The starting design is a 118-residue nanobody, and its target is a cysteine-rich protein of the CPCC family from Alphaproteobacteria. The structures and binding effects described here, however plausible, are predictions and not measurements.

Target: MNLQLCPCCQLPTLEQRNRFDVCVVCFWEDDSQDDPHADEVWHGPNGDYSLARARQNFANHFHMYDAGKGIPEVEFPSAARKRLLGYVQSNSTQINGAKLAALIEDWHER

Starting design: QVQLQESGGGLVQAGGSLRLSCAASGTISSFFYTGWYRQAPGKERELVAGITSDGGTRYADSVKSRFTISRDNAKNTVYLQMNSLKPEDTAVYYCAARLRDDVIIRYWGQGTQVTVSS

Modelled complex:
Amino acid sequence: MNLQLCPCCQLPTLEQRNRFDVCVVCFWEDDSQDDPHADEVWHGPNGDYSLARARQNFANHFHMYDAGKGIPEVEFPSAARKRLLGYVQSNSTQINGAKLAALIEDWHER
Amino acid sequence: QVQLQESGGGLVQAGGSLRLSCAASGTISSFFYTGWYRQAPGKERELVAGITSDGGTRYADSVKSRFTISRDNAKNTVYLQMNSLKPEDTAVYYCAARLRDDVIIRYWGQGTQVTVSS
């Protein structure tokens, strides 16, 4: 199982790059934006967020959106999200790809 | 239950025009983002045009200057005006949206066929 890195959170959460898949950890939708263009706002599925702003938000509170957006999985997280974020936060320097993939699958089945 | 409904597809000769509409029902939430995507047989789904809540727009290079995305907030509807159509534009066109109520949920419409004859 070879998940690709999300350009926002740098976790292996995407089956393929550039498919408009949503990263379940940070909620960034992969519209192909990446580092040469991180400061640009592309006005696609990520709205008015640049990748750089999304990365800063993730560093601060583990999702791409500004604080206080009223997102249900942020305000009232499912058990699956709690397990997923708990793993990510506790193992930030040593993520096991298979373990993360299993947690992602649990989130999709939630 | 939120639903997106596309309309306006059909058969048109090369050089012609069509206007697609995408309306949300089952919600009072406004759009956070709405995009038009297309998929031709045997090809990957690709972004055609998108519009954000503040009115910012994005277009695929292949449709720039020919297609225009716009929004009518009062009707909770997004439009895609397609001019100077080419046979290469033939595809099923899908509307996708994220709503302000919960921006992490992406809704898809059922798709509408656009066929451009030469």

Residues are numbered sequentially along each chain, not by an antibody scheme. The binder's CDR1 and CDR2 lie along the target loop from W42 to Y49, with CDR1 also reaching target Y65. CDR3 covers target F27, I71 and P72, and its R98 and R106 both form salt bridges with target E29. From the framework, Y37 and L47 rest against target F20, while E44 pairs with target R19.

Every edit is made to the binder, on top of the working design, meaning the best one so far.

## Design 1: positions 33, 56 and 98

Problem: True or false: Y33A, G56Y and R98F together weaken predicted binding.

Solution: True, it weakens, and the edits are dropped. The variant has no reliable pose, so only the old contacts can guide us. Y33 lay against target G44 and P45, G56 grazed target H43, and R98 bonded to target E29 and Y65. Losing a ring, adding bulk or removing a charge could each be responsible.

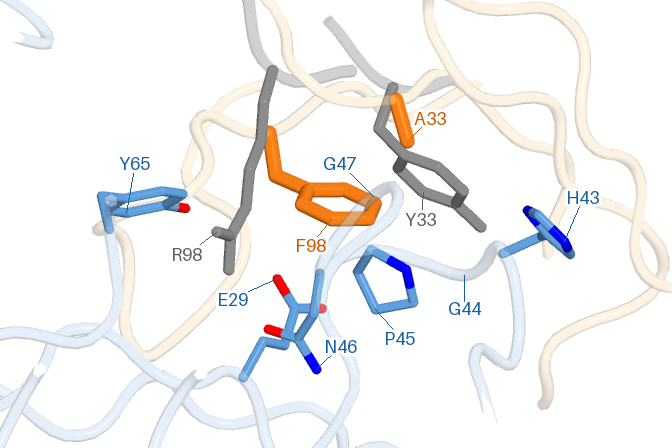
R98F and Y33A overlaid on the earlier pose near target E29, G44, P45 and Y65, with old side chains gray, new ones orange and target residues blue. Only one of the repeated predictions is pictured each time, with dashes for its possible hydrogen bonds; the description keeps to bonds found in a majority of the models.

## Design 2: positions 33 and 106

Problem: Does the Y33W, R106L variant lose predicted affinity?

Solution: Yes, affinity is predicted to fall, and neither edit stays. The pose is uncertain. Tryptophan may be too large beside target G44 and P45, and leucine cannot reproduce R106's salt bridge to target E29 or its hydrogen bond to the target F20 backbone.

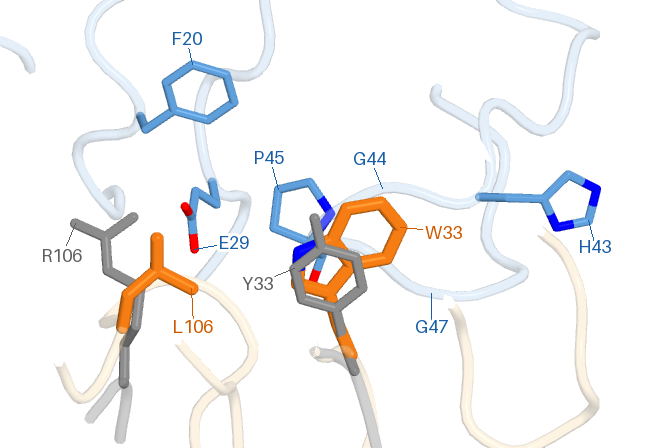
Y33W and R106L overlaid on the earlier pose, near target F20, E29, G44 and P45.

## Design 3: positions 56 and 103

Problem: How does G56F with V103N compare with the working design in predicted affinity?

Solution: It falls short and is set aside. No dependable pose emerges. V103 sat against target Y65 and I71, a greasy spot that probably suits asparagine poorly, though a ring replacing G56 near target H43 could also be at fault.

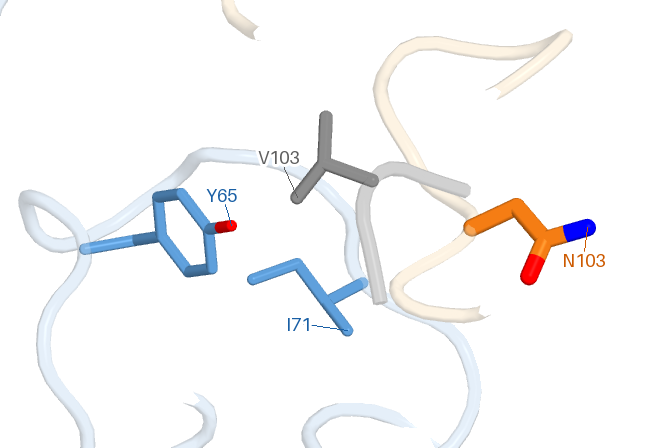
V103N overlaid on the earlier pose, beside target Y65 and I71.

## Design 4: positions 58, 98 and 103

Problem: True or false: R58N, R98K and V103P make a weaker predicted binder.

Solution: False, it is predicted to be stronger and becomes the working design. In CDR2, N58 gives up arginine's salt bridge to target D31 but hydrogen-bonds to the target W42 backbone. K98 keeps the bridge to target E29 and trades a hydrogen bond to target Y65 for one to the target P45 backbone. P103 keeps valine's contacts with target Y65 and I71, adds target K69 and may stiffen CDR3.

The gain comes despite losing the bridge from binder E44 to target R19, and no single edit can claim it.

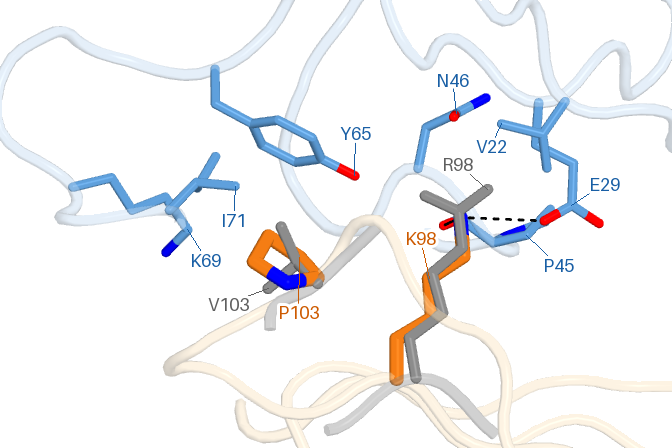
R98K and V103P with target E29, P45, Y65, K69 and I71.

## Design 5: position 52

Problem: Does the T52Y variant lose predicted affinity?

Solution: Yes, the predicted loss is large, so T52 stays. This small CDR2 residue nestles against target H43 and G47. The variant cannot be placed with confidence, but a tyrosine ring plausibly needs more room than the loop offers.

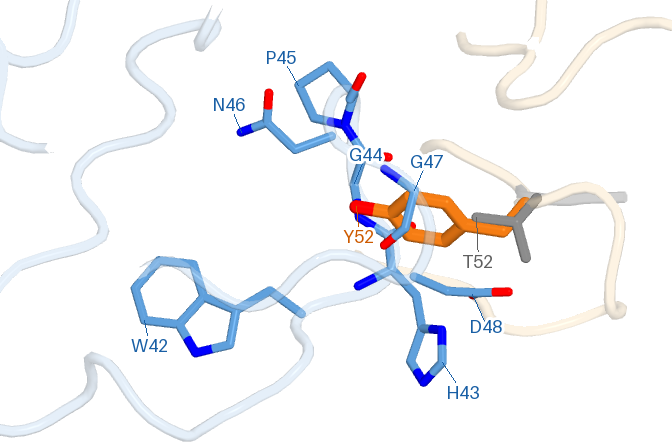
T52Y overlaid on the earlier pose, near target H43, G47 and D48.

## Design 6: positions 32, 50 and 54

Problem: How does the F32R, G50H, D54T variant compare in predicted affinity?

Solution: It trails the working design and is discarded. Its pose is unresolved. F32 in CDR1 covered target N46, G47, Y49 and Y65, a patch that arginine may fit badly. Histidine adds bulk near target H43. Any benefit from removing D54's charge beside target D48 is hidden by the other edits.

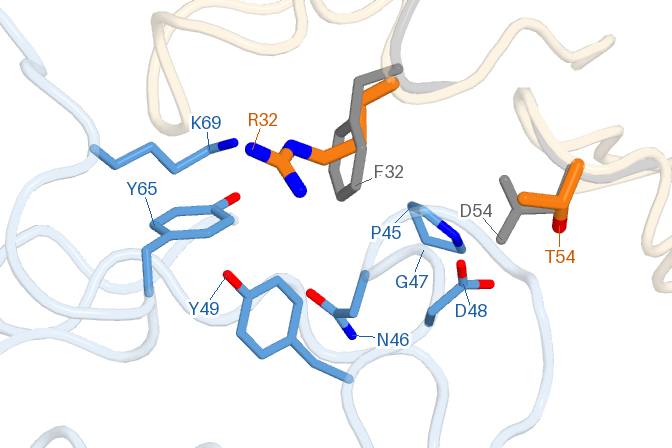
F32R and D54T overlaid on the earlier pose, near target G47, D48, Y49 and Y65.

## Design 7: positions 54 and 106

Problem: True or false: D54N with R106K weakens predicted binding.

Solution: False, predicted binding is much stronger, and both edits carry forward. D54 held a negative charge close to target D48. Asparagine is nearly the same shape but neutral, and it hydrogen-bonds to that aspartate. K106 loses arginine's bond to the target F20 backbone but keeps the bridge to target E29, and binder E44 pairs with target R19 again.

Replacing repulsion with a hydrogen bond is an appealing explanation, although neither edit is tested alone.

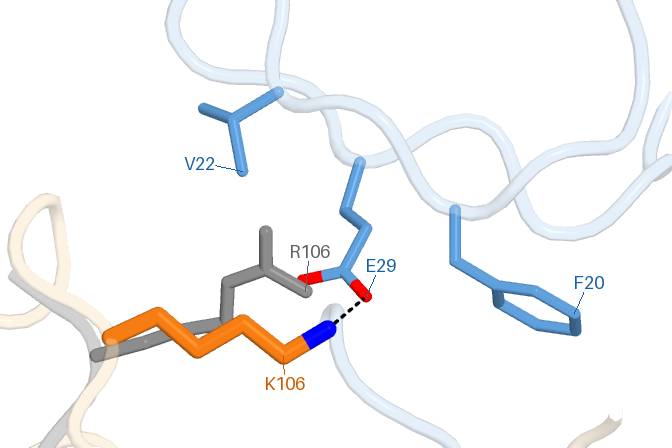
R106K with target F20, V22 and E29.

## Design 8: position 102

Problem: Does the D102E variant lose predicted affinity?

Solution: Yes, by a wide margin in the prediction, so D102 remains. Aspartate rests against target P72, whereas glutamate finds no lasting contact. Nearby, binder R100 loses its backbone hydrogen bond to target K69, and I104 loses target I71. The charge is unchanged, so the extra length probably unsettles CDR3.

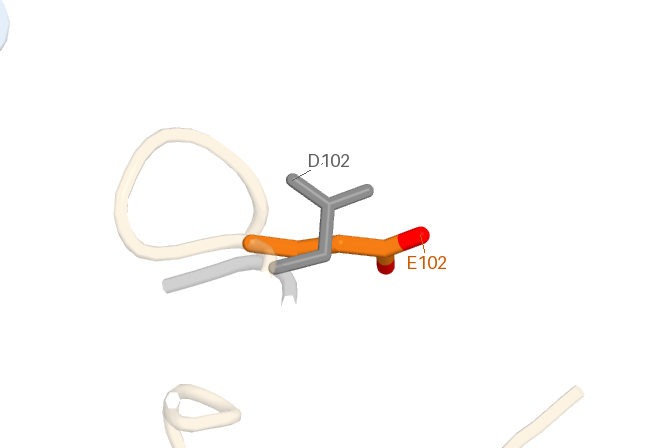
D102E with the old binder overlaid on the new pose, and no target residue near enough to draw.

## Design 9: positions 52, 101 and 102

Problem: Where does the T52I, D101N, D102I variant stand in predicted affinity?

Solution: It stands far below the working design and is dropped. I52 still touches target H43 and G47 but lacks the hydroxyl that bonded to target D48. Position 101 only skims the target before and after, while I102 lets go of target P72. Binder F32 also loses target Y49, and R100 its bond to target K69.

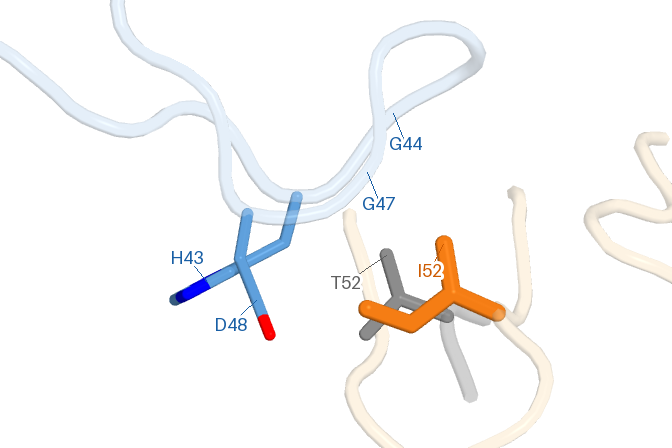
T52I with target H43, G44, G47 and D48.

## Design 10: positions 52, 58 and 102

Problem: True or false: T52R, N58Q and D102M weaken predicted binding.

Solution: True, it becomes far weaker, and none is kept. R52 bonds to the target H43 backbone but leaves target G47 and D48. Q58 loses the bond to the target W42 backbone, and M102 has no stable partner. Binder F32 parts from target Y49 and Y65, and E44 from target R19. These longer side chains seem to disrupt a close fit.

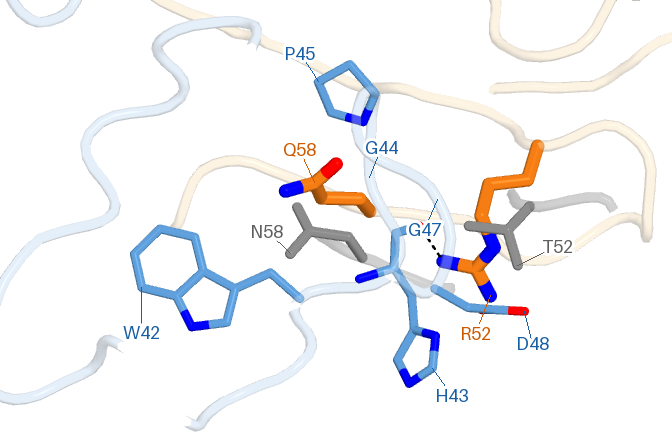
T52R and N58Q with target W42, H43, G44, G47 and D48.

## Design 11: positions 57, 98 and 104

Problem: Does the T57D, K98E, I104T variant lose predicted affinity?

Solution: Yes, a great deal is predicted to be lost, and the working design stands. E98 puts a negative charge beside target E29, where lysine made a salt bridge. T104 keeps target F27 but exchanges target I71 and E73 for V22 and W107. D57 loses a faint touch on target H43.

The pose shifts, giving binder D102 a bridge to target R110 but pulling F32 off target N46, G47 and Y49. Charge reversal is a likely contributor.

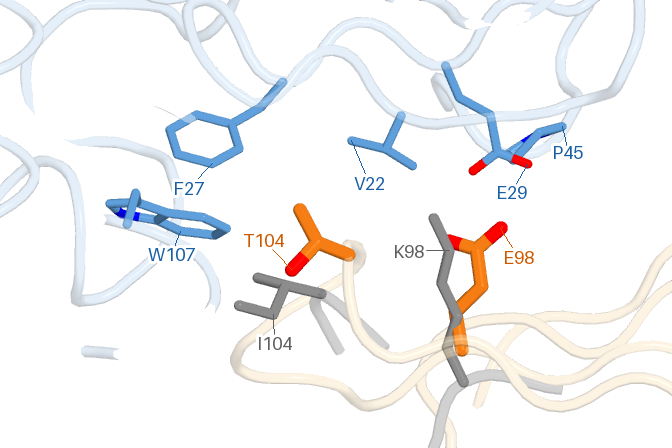
I104T and K98E near target V22, F27, E29 and W107, with the old binder overlaid on the new pose.

## Design 12: position 33

Problem: How does Y33F compare with the working design in predicted affinity?

Solution: It comes out ahead and becomes the working design. Phenylalanine lies against target G44 and P45 just as tyrosine did, suggesting that the hydroxyl is unnecessary. Binder N58 gains contact with target G44, while R100 loses its bond to target K69. These small changes do not clearly explain the gain.

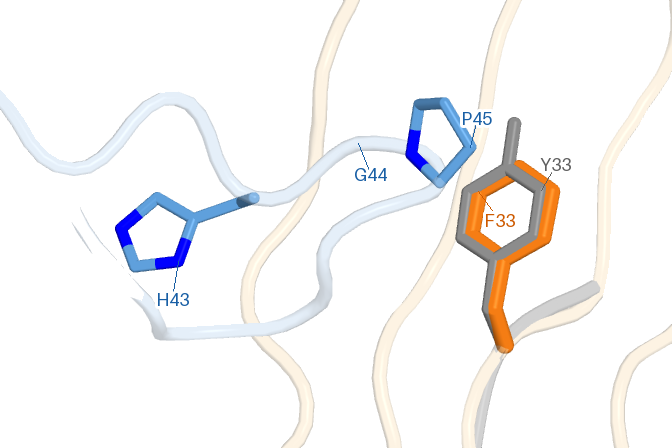
Y33F with target H43, G44 and P45.

## Design 13: position 52

Problem: True or false: T52I on its own weakens predicted binding.

Solution: True, and severely, so threonine is retained. The binder adopts a different pose, in which I52 has no consistent contact. Threonine touched target H43 and G47 and hydrogen-bonded to target D48. Both side chains are branched, so the likely problem is replacing the hydroxyl with a larger, nonpolar group.

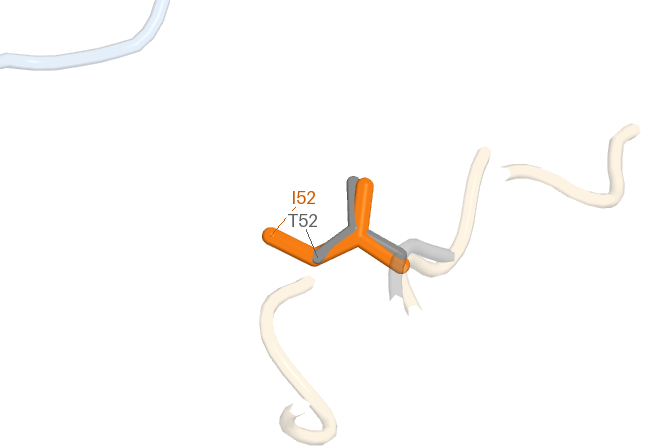
T52I with the old binder overlaid on the new pose, and no target residue near enough to draw.

## Design 14: position 104

Problem: Does the I104L variant lose predicted affinity?

Solution: Yes, predicted affinity drops, and I104 stays. Leucine keeps isoleucine's contacts with target F27, I71 and E73 and even adds target Y65, so the contacts do not explain the loss. Isoleucine's branching may better support the shape of CDR3.

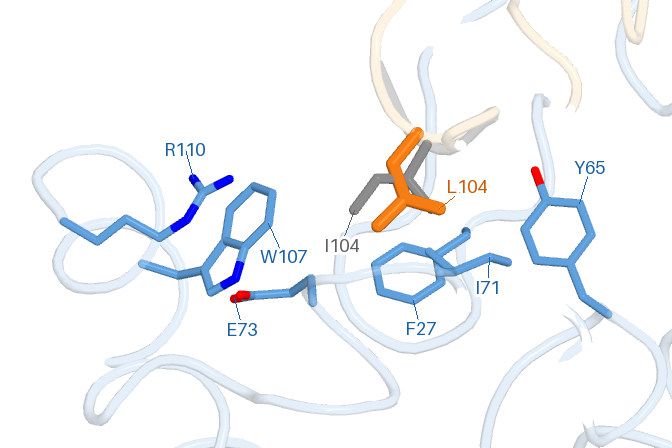
I104L with target F27, Y65, I71 and E73.

## Design 15: positions 58, 98 and 104

Problem: How does the N58R, K98R, I104L variant compare in predicted affinity?

Solution: It falls far short and is not adopted. R98 keeps the links to target E29 and P45 and adds hydrogen bonds to target N46 and the F27 backbone. However, R58 loses the bond to the target W42 backbone, and L104 swaps target I71 for W107. Binder T52 leaves target H43 and G47, and F32 leaves target Y49. Extra bonds at one position apparently cannot offset a looser fit elsewhere.

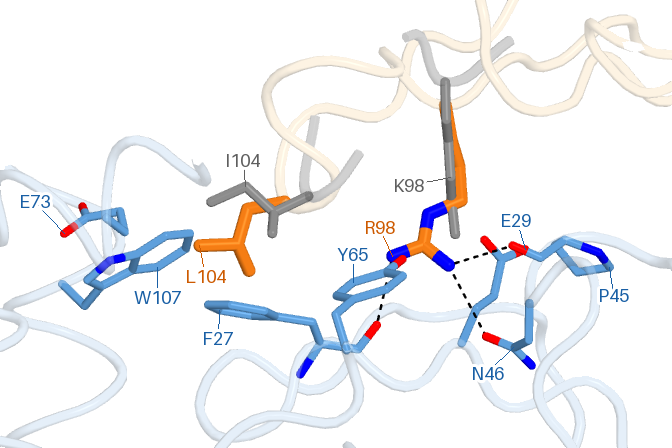
K98R and I104L with target F27, E29, P45, N46, E73 and W107.

## Design 16: position 32

Problem: True or false: F32N makes a weaker predicted binder.

Solution: True, it is predicted to be much weaker, so F32 stays. The ring spanned target N46, G47, Y49 and Y65, while asparagine only brushes the last of these. Binder T52 also loses its bond to target D48, which suggests that the ring helps seat CDR2 as well.

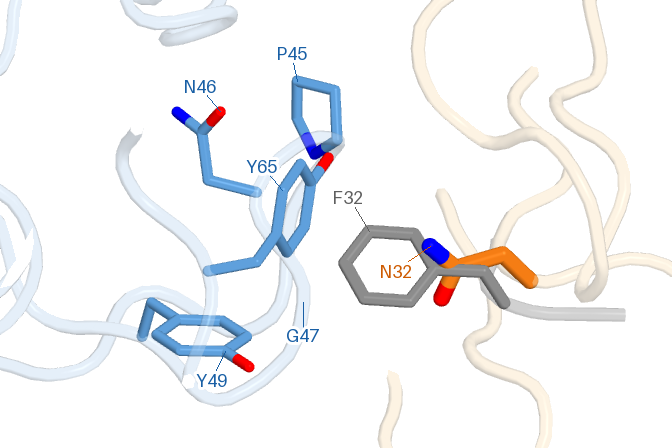
F32N with target N46, G47, Y49 and Y65.

## Design 17: position 33

Problem: Does the F33M variant lose predicted affinity?

Solution: No, predicted affinity is about the same, and with no clear gain the working design keeps F33. Methionine loses target G44 but still lies against target P45. A nonpolar side chain of similar size seems sufficient, even without a ring.

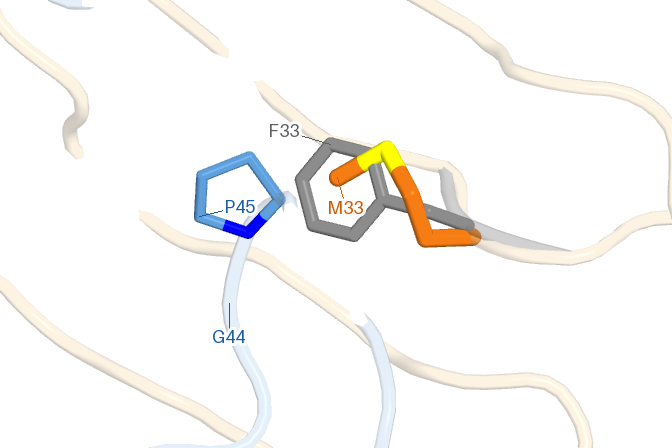
F33M with target G44 and P45.

## Design 18: positions 32, 56 and 98

Problem: How does the F32I, G56E, K98N variant compare in predicted affinity?

Solution: It does worse, and the working design is unchanged. In a different pose, I32 meets target R110 instead of phenylalanine's usual patch. E56 loses glycine's light contact with target H43, and N98 merely grazes target P72, abandoning target E29 and P45. Removing both a ring and a salt bridge may leave too little to hold the original arrangement.

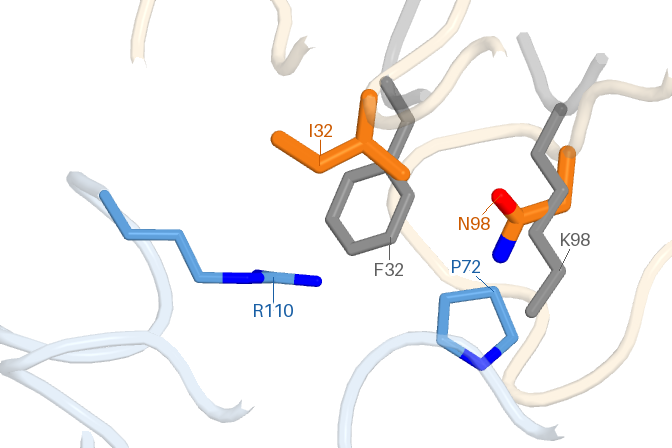
F32I and K98N near target P72 and R110, with the old binder overlaid on the new pose.

## What this target wants

The best design carries Y33F, D54N, R58N, R98K, V103P and R106K. It is predicted to bind far better than the starting design, with a confidently modelled interface.

Final design: QVQLQESGGGLVQAGGSLRLSCAASGTISSFFFTGWYRQAPGKERELVAGITSNGGTNYADSVKSRFTISRDNAKNTVYLQMNSLKPEDTAVYYCAAKLRDDPIIKYWGQGTQVTVSS

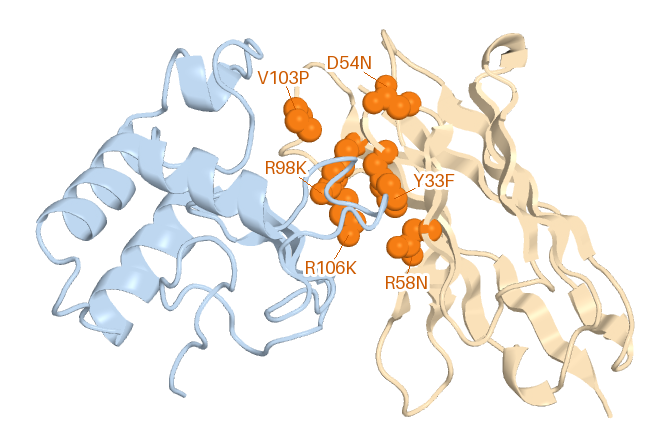
The final complex, with the target pale blue, the binder pale orange and side chains that differ from the start shown as orange spheres.

Along the target's W42 to Y49 loop, the predictions favor a broad ring at binder position 32 and a nonpolar phenylalanine or methionine at 33, against target P45. In CDR2 they favor compact hydrogen-bonding residues: T52 and N54 for target D48, and N58 for the target W42 backbone.

In CDR3, they favor positive charges at 98 and 106 facing target E29, a short aspartate at 102 beside target P72, and nonpolar P103 and I104 over target Y65, I71 and F27. The support for N54, N58, P103 and the two lysines comes from combined edits. Framework Y37, E44 and L47, never edited, complete the interface at target R19, F20 and E29.

The predictions argue against bulk at binder position 52, a small polar residue at 32, and probably negative charge next to target E29 or D48. Even conservative swaps such as D102E and I104L are disfavored, so side-chain shape appears to matter here alongside charge and polarity.